# Designing a minibinder against a Pseudomonas DUF1493 protein

An acidic surface beside an exposed loop poses a mixed chemical problem. Carboxylates and backbone carbonyls give up water when a partner covers them, while the nonpolar patches between them offer little room to pack. This was the site facing a 66-residue helical minibinder on a DUF1493 family protein from Pseudomonas.

Target sequence: MKLAADLPDNPTLRELVQLLHEEIGLPEHKTVSLKTSINLDLGCNGSDALHLMEVLEEHFGLDLADYDAYRYFQPAGNDPHFKRDAKGRGNKVPLTIGMLYAAINSGQWDTHTLEG

Starting binder: SFEGFSEEELRYFRKKHRKLSILLRMIGDGPESEAIRKEASEVFEELYNIIAEKAPEELEWYLASQ

Predicted starting complex, target first:
């Protein structure tokens, strides 16, 4: 994967992007930035999104008490062939790499602050 | 149906399928070269082989969705 030239060069961001690459499956030549959304641009939803957030919580020690998965992701179990169901359908707020990076730096998810 | 897949196998499949979807969009959006097409081809073949082995009844869906 490739990072946009304006991204900060630090260990935390590199760890985050590596975990995203491993869990989401980013193409080697895809450029990502702080504005790239994991749910909308990269298509991470359902049980995969739940798994990703668990991995991030454990690896970075995040407090996810304010995190609401339905705000960002389709519910788990959207099959056959990944269809949406009526519960949790609708427009989803973009969850960006920048939001994840900010949450990691602060150690907690604060929806109002992260969404700005 | 994907009933014969474990949760881990389904997660792996969805990861690769998502990667393929992104790759195909990259080919259509720019002059990106042989490397992107090669990576897409490799992921396409890997997914084809997984489906052919474990869920052959889904091959028509897979081929039509690409």
């Amino acid at each position: 994967m490739k990072l946009a030239a304006d991204l900060p060069d630090n260990p935390t961001l590199r760890e985050l992007v590596q975990l995203l690459h491993e869990e989401i499956g980013l193409p080697e030549h895809k450029t990502v930035s702080l504005k790239t959304s994991i749910n909308l641009d990269l298509g991470c939803n359902g049980s995969d999104a739940l798994h990703l957030m668990e991995v991030l919580e454990e690896h970075f020690g995040l407090d996810l008490a304010d995190y609401d998965a339905y705000r960002y992701f389709q519910p788990a179990g959207n099959d056959p062939h990944f269809k949406r169901d009526a519960k949790g359908r609708g427009n989803k707020v973009p969850l960006t790499i920048g939001m994840l990076y900010a949450a990691i730096n602060s150690g907690q998810w604060d929806t109002h602050t992260l969404e700005g | 149906s994907f009933e014969g897949f474990s949760e881990e196998e389904l997660r792996y499949f969805r990861k690769k399928h998502r990667k393929l979807s992104i790759l195909l969009r990259m080919i259509g959006d720019g002059p990106e070269s042989e490397a992107i097409r090669k990576e897409a081809s490799e992921v396409f073949e890997e997914l084809y082989n997984i489906i052919a082995e474990k869920a052959p009844e889904e091959l028509e869906w897979y081929l039509a969705s690409q």

Nothing was measured in a lab; every structure and every effect was a computed prediction. Each step made substitutions in the parent, the best binder so far, and was compared with it.

1. The first step combined K15→E and K19→M in the binder's first helix. K15 had hydrogen-bonded to the backbone of target E22 and rested against E23, I24 and G25, while K19 lay along target G25, L26 and P27. Predicted affinity fell sharply, and no reliable complex emerged. A carboxylate cannot donate lysine's hydrogen bond and may have been repelled by the acidic neighbors, though the two effects were not separated.

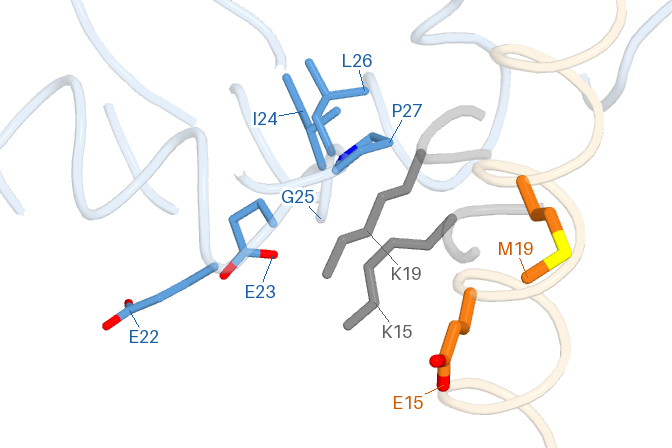
K15→E and K19→M beside target residues E22 to P27, with old side chains in gray, new ones in orange and the target in blue. These views use one predicted model apiece and draw its polar contacts as dashes; the text follows the consensus of the predictions, so the two can differ.

2. K15→N came with R25→L, which replaced an arginine that only grazed target D41. The pair was predicted to be very damaging, leaving the binder's placement uncertain. Asparagine was perhaps too short to reach the target's E22 backbone, but leucine may have contributed too.

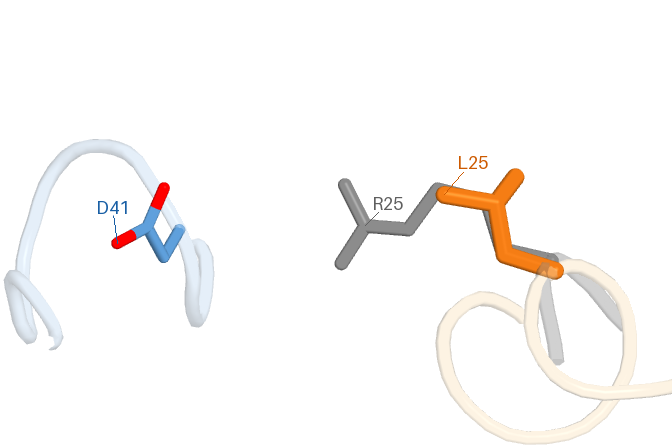
R25→L near target D41, overlaid on the parent's pose.

3. K19→V shortened the side chain lying on target G25 to P27, and W61→E replaced a third-helix tryptophan that rested on target H81. Predicted affinity rose greatly, and this became the parent. V19 still touched G25 and P27, while E61 made no lasting contact. Binder E39 gained hydrogen bonds to the side chain and backbone of target H29, and binder R18 added packing against D48. Binder M26 left P27 and H29, and E58 lost its bond to H81. Compact valine may have let the loop settle closer, but neither substitution could be credited alone.

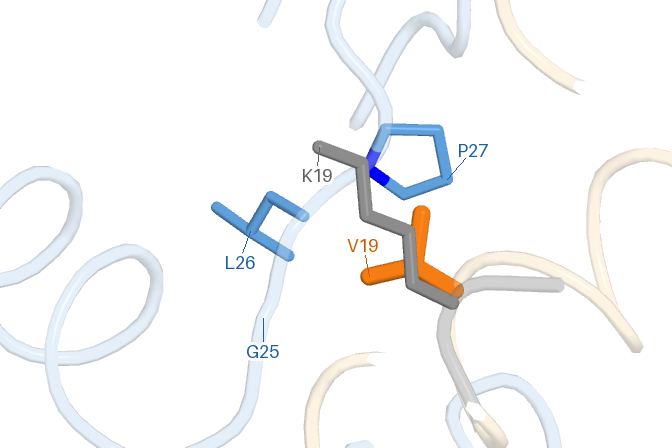
K19→V beside target G25, L26 and P27.

4. R18→A and I22→V trimmed neighboring turns of the first helix. R18 had formed a salt bridge with target D48, hydrogen-bonded to the I24 backbone and touched G43; binder I22 had nestled against target P27, K30 and L42. The change was predicted to be severely harmful, with no dependable binding geometry. Alanine could make neither polar interaction, and valine probably filled less of the adjoining space.

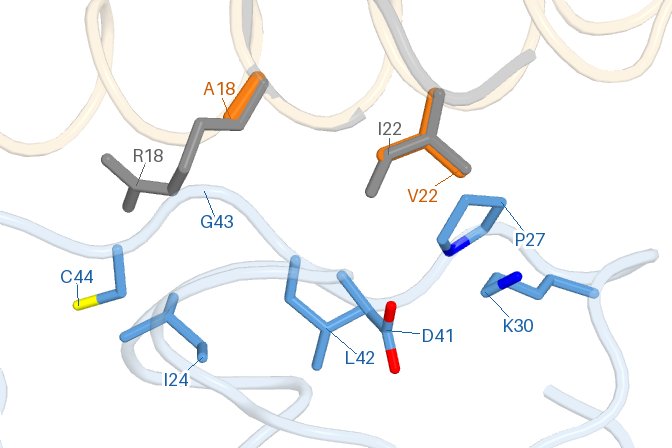
R18→A and I22→V overlaid on the parent's pose, with target I24, P27, K30 and D41 to C44.

5. The same two positions, facing target D48 and P27, next took rings: R18→H and I22→Y. Predicted affinity dropped steeply, and the model found no convincing fit. Histidine is shorter than arginine and usually uncharged, so it probably could not sustain the salt bridge. Tyrosine may also have crowded the loop.

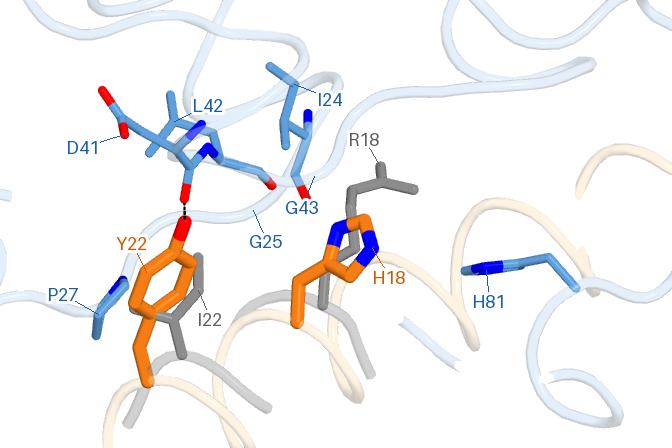
R18→H and I22→Y among target I24, G25, P27, D41 to G43 and H81.

6. A35→P altered a residue early in the binder's second helix that leaned on target H29. It was predicted to be advantageous and joined the parent. P35 touched the same histidine, so the contacts did not explain the gain. Proline may have stiffened the start of the helix or offered H29 a broader surface.

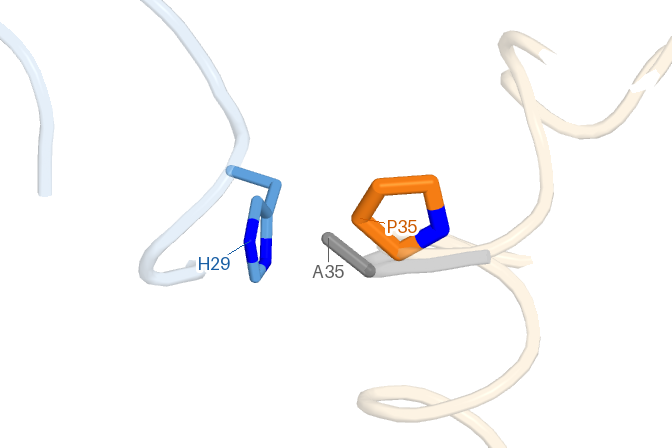
A35→P next to target H29.

7. S21→N changed a serine with no persistent target contact, and R25→D replaced an arginine that by now hydrogen-bonded to the backbone of target D41. The combination was predicted to be neutral and was not kept. N21 stayed clear of the target, while D25 formed a salt bridge with target K87. One polar interaction seemed to compensate for another.

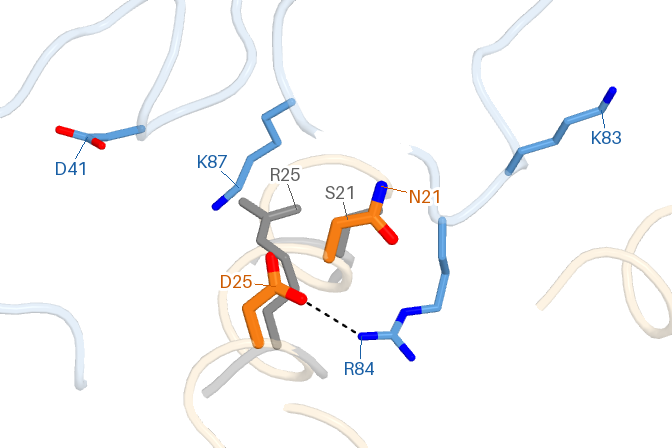
R25→D and S21→N with target D41, K83, R84 and K87.

8. R11→S shortened a first-helix arginine that lay against target H51. On its own, it was predicted to be strongly deleterious, and the complex became ill-defined. That was a large cost for a modest contact. Arginine's reach and its positive charge near target D48 may both have mattered.

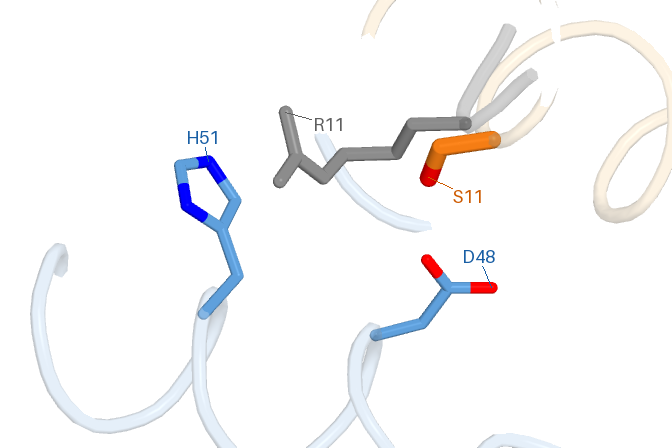
R11→S near target D48 and H51, overlaid on the parent's pose.

9. R11→K and R18→K swapped lysines for the arginines contacting target H51 and the I24 and D48 pair, respectively. Predicted affinity fell a long way, without a trustworthy pose. Charge alone was apparently insufficient at one or both positions. Arginine's flat guanidinium group can stack on a ring or donate hydrogen bonds to separated acceptors, which lysine's amine does less well.

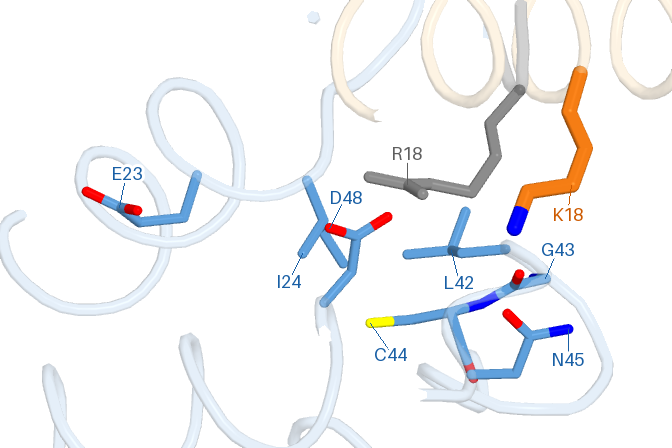
R18→K overlaid on the parent's pose, with target E23, I24, L42 to N45 and D48.

10. K15→R replaced the lysine that bonded to target E22's backbone and lay on I24 and G25. This was predicted to be harmful, and lysine stayed. R15 kept those contacts and added a hydrogen bond to the backbone of target H21, so lost contacts could not account for the decline. The bulkier tip may have fitted less comfortably.

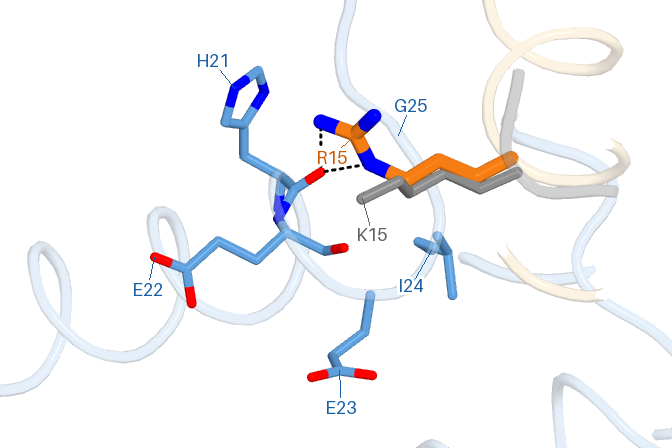
K15→R beside target H21 to G25.

11. R14→M and R25→K changed two more first-helix arginines. R14 had made a salt bridge with target D48 and a hydrogen bond to S47, while R25 bonded to the D41 backbone. The prediction was for major damage, with no well-defined complex. Since position 25 had accepted aspartate in step 7, uncharged methionine at 14 was the likelier cause.

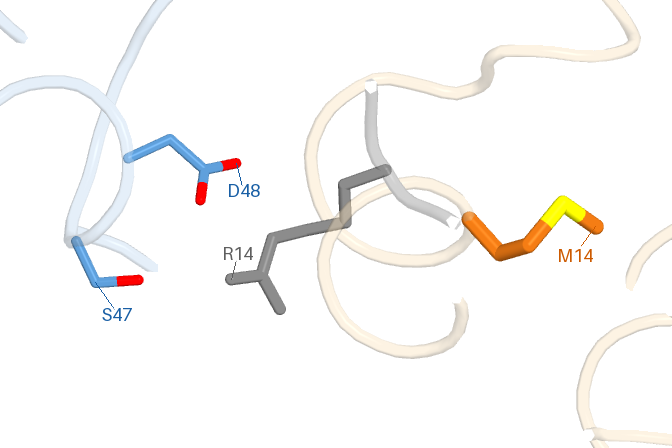
R14→M near target S47 and D48, overlaid on the parent's pose.

12. R11→V, at the contact with target H51, was paired with K15→R, at the contact with the target's E22 backbone. Predicted affinity plunged, and the binder could not be placed reliably. K15→R alone had cost less, suggesting that valine added to the harm. Like serine, it lacked arginine's length and charge.

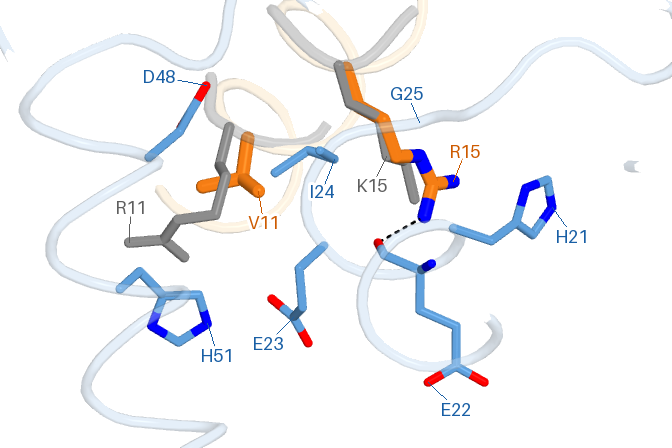
K15→R and R11→V with target H21 to G25, D48 and H51.

13. L23→M replaced a leucine resting on target P27. E39→K reversed the charge of a second-helix glutamate that touched target P27 and E28 and hydrogen-bonded to the E28 and H29 backbone and the H29 side chain. Together they were predicted to be highly deleterious, yielding no credible pose. Lysine cannot accept hydrogen bonds from backbone amides, which made it the stronger suspect, though methionine was not tested alone.

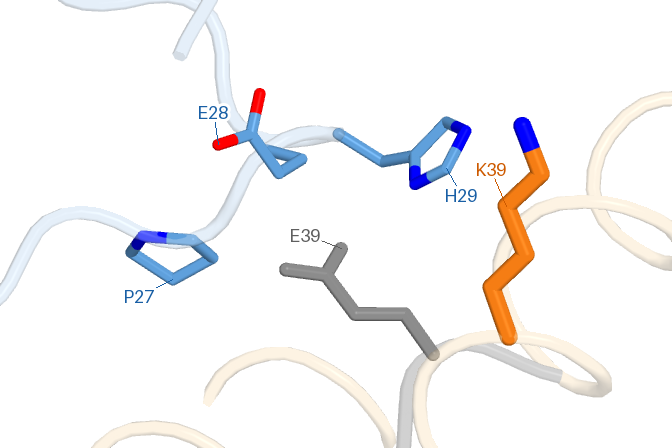
E39→K beside target P27, E28 and H29, overlaid on the parent's pose.

14. R14→Q and R18→Q put amides in place of both arginines that formed salt bridges with target D48. A large fall in predicted affinity followed, and the binding mode was unresolved. Glutamine can donate hydrogen bonds, but it is shorter and neutral, and it probably could not satisfy the covered carboxylate.

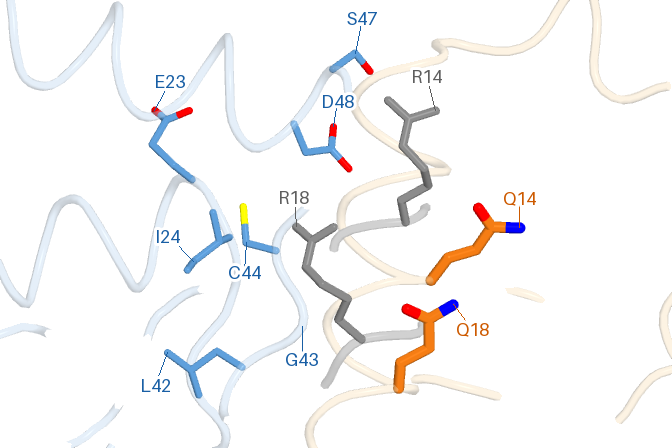
R14→Q and R18→Q overlaid on the parent's pose, with target E23, I24, L42 to C44, S47 and D48.

15. I36→N changed a residue that just brushed target H29, and E39→F replaced the glutamate bonded to the target's E28 and H29. This was predicted to be very harmful. The binder moved to a different pose, with N36 bonding to the backbone of target Y67 and A69, and F39 sitting among L50, A69, Y70, F73, Q74 and P75. Losing the carboxylate may have released the original loop, while the aromatic ring favored a more hydrophobic patch.

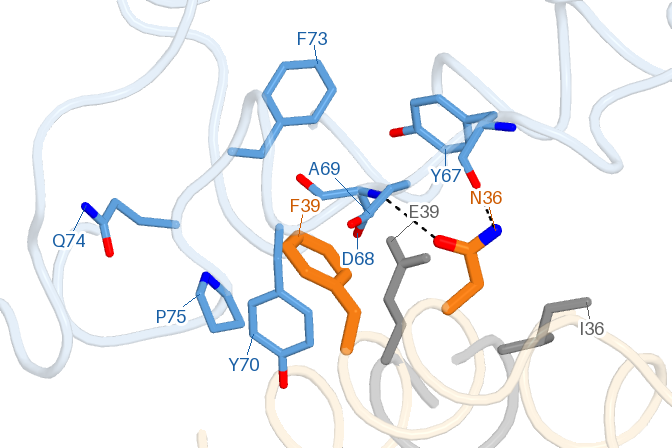
An overlay of E39→F and I36→N with target Y67 to Y70 and F73 to P75.

16. H17→Q and S21→N changed two first-helix residues that had no regular contact with the target. The pair was predicted to be beneficial and was kept. Q17 lightly touched target F82, and N21 grazed K83 and R84. Such faint contacts gave only a partial explanation. N21 had also appeared in the neutral step 7, but with a different partner, so the credit remained shared.

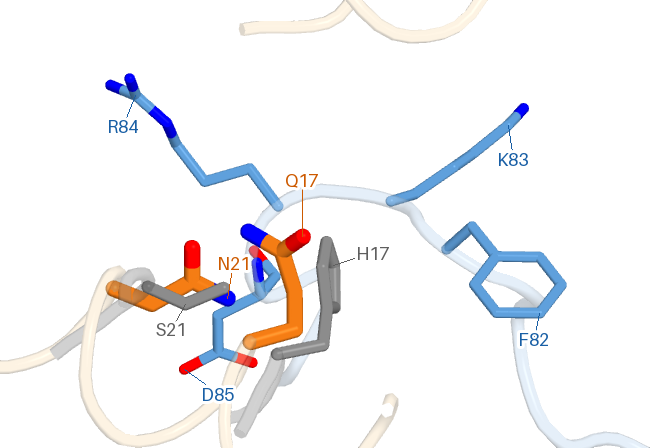
S21→N and H17→Q near target F82 to D85.

The design from step 16 was the best overall, carrying H17→Q, K19→V, S21→N, A35→P and W61→E. Its interface was modelled with confidence, and its predicted affinity was far above that of the starting binder.

Final binder: SFEGFSEEELRYFRKKQRVLNILLRMIGDGPESEPIRKEASEVFEELYNIIAEKAPEELEEYLASQ

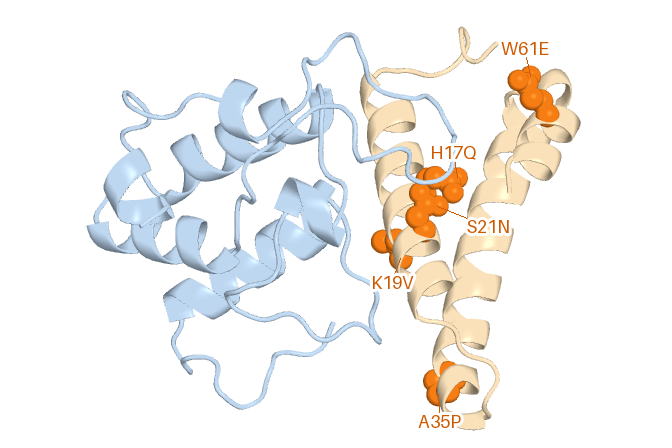
The final complex, with the target in pale blue, the binder in pale orange and side chains that differ from the start as orange spheres.

Around target D48, the predictions favored three binder arginines: R11, which also lay on H51; R14, which also bonded to S47; and R18, which also reached the I24 backbone. All three formed salt bridges with D48 in the final model. Every variant that replaced any of them fared much worse, although only R11 was changed alone. At binder position 15, facing the target's E22 backbone, lysine was preferred even to arginine.

Along the target's G25 to K30 loop, the predictions favored compact nonpolar side chains at binder V19, I22, L23 and P35, with the E39 carboxylate bonding to E28 and H29. Binder position 25 appeared more flexible, small amides at 17 and 21 suited the edge near target F82, and tryptophan at 61 was dispensable alongside V19. The predictions argued against shortening or neutralizing the arginines, giving up K15, or placing a positive or aromatic side chain at 39.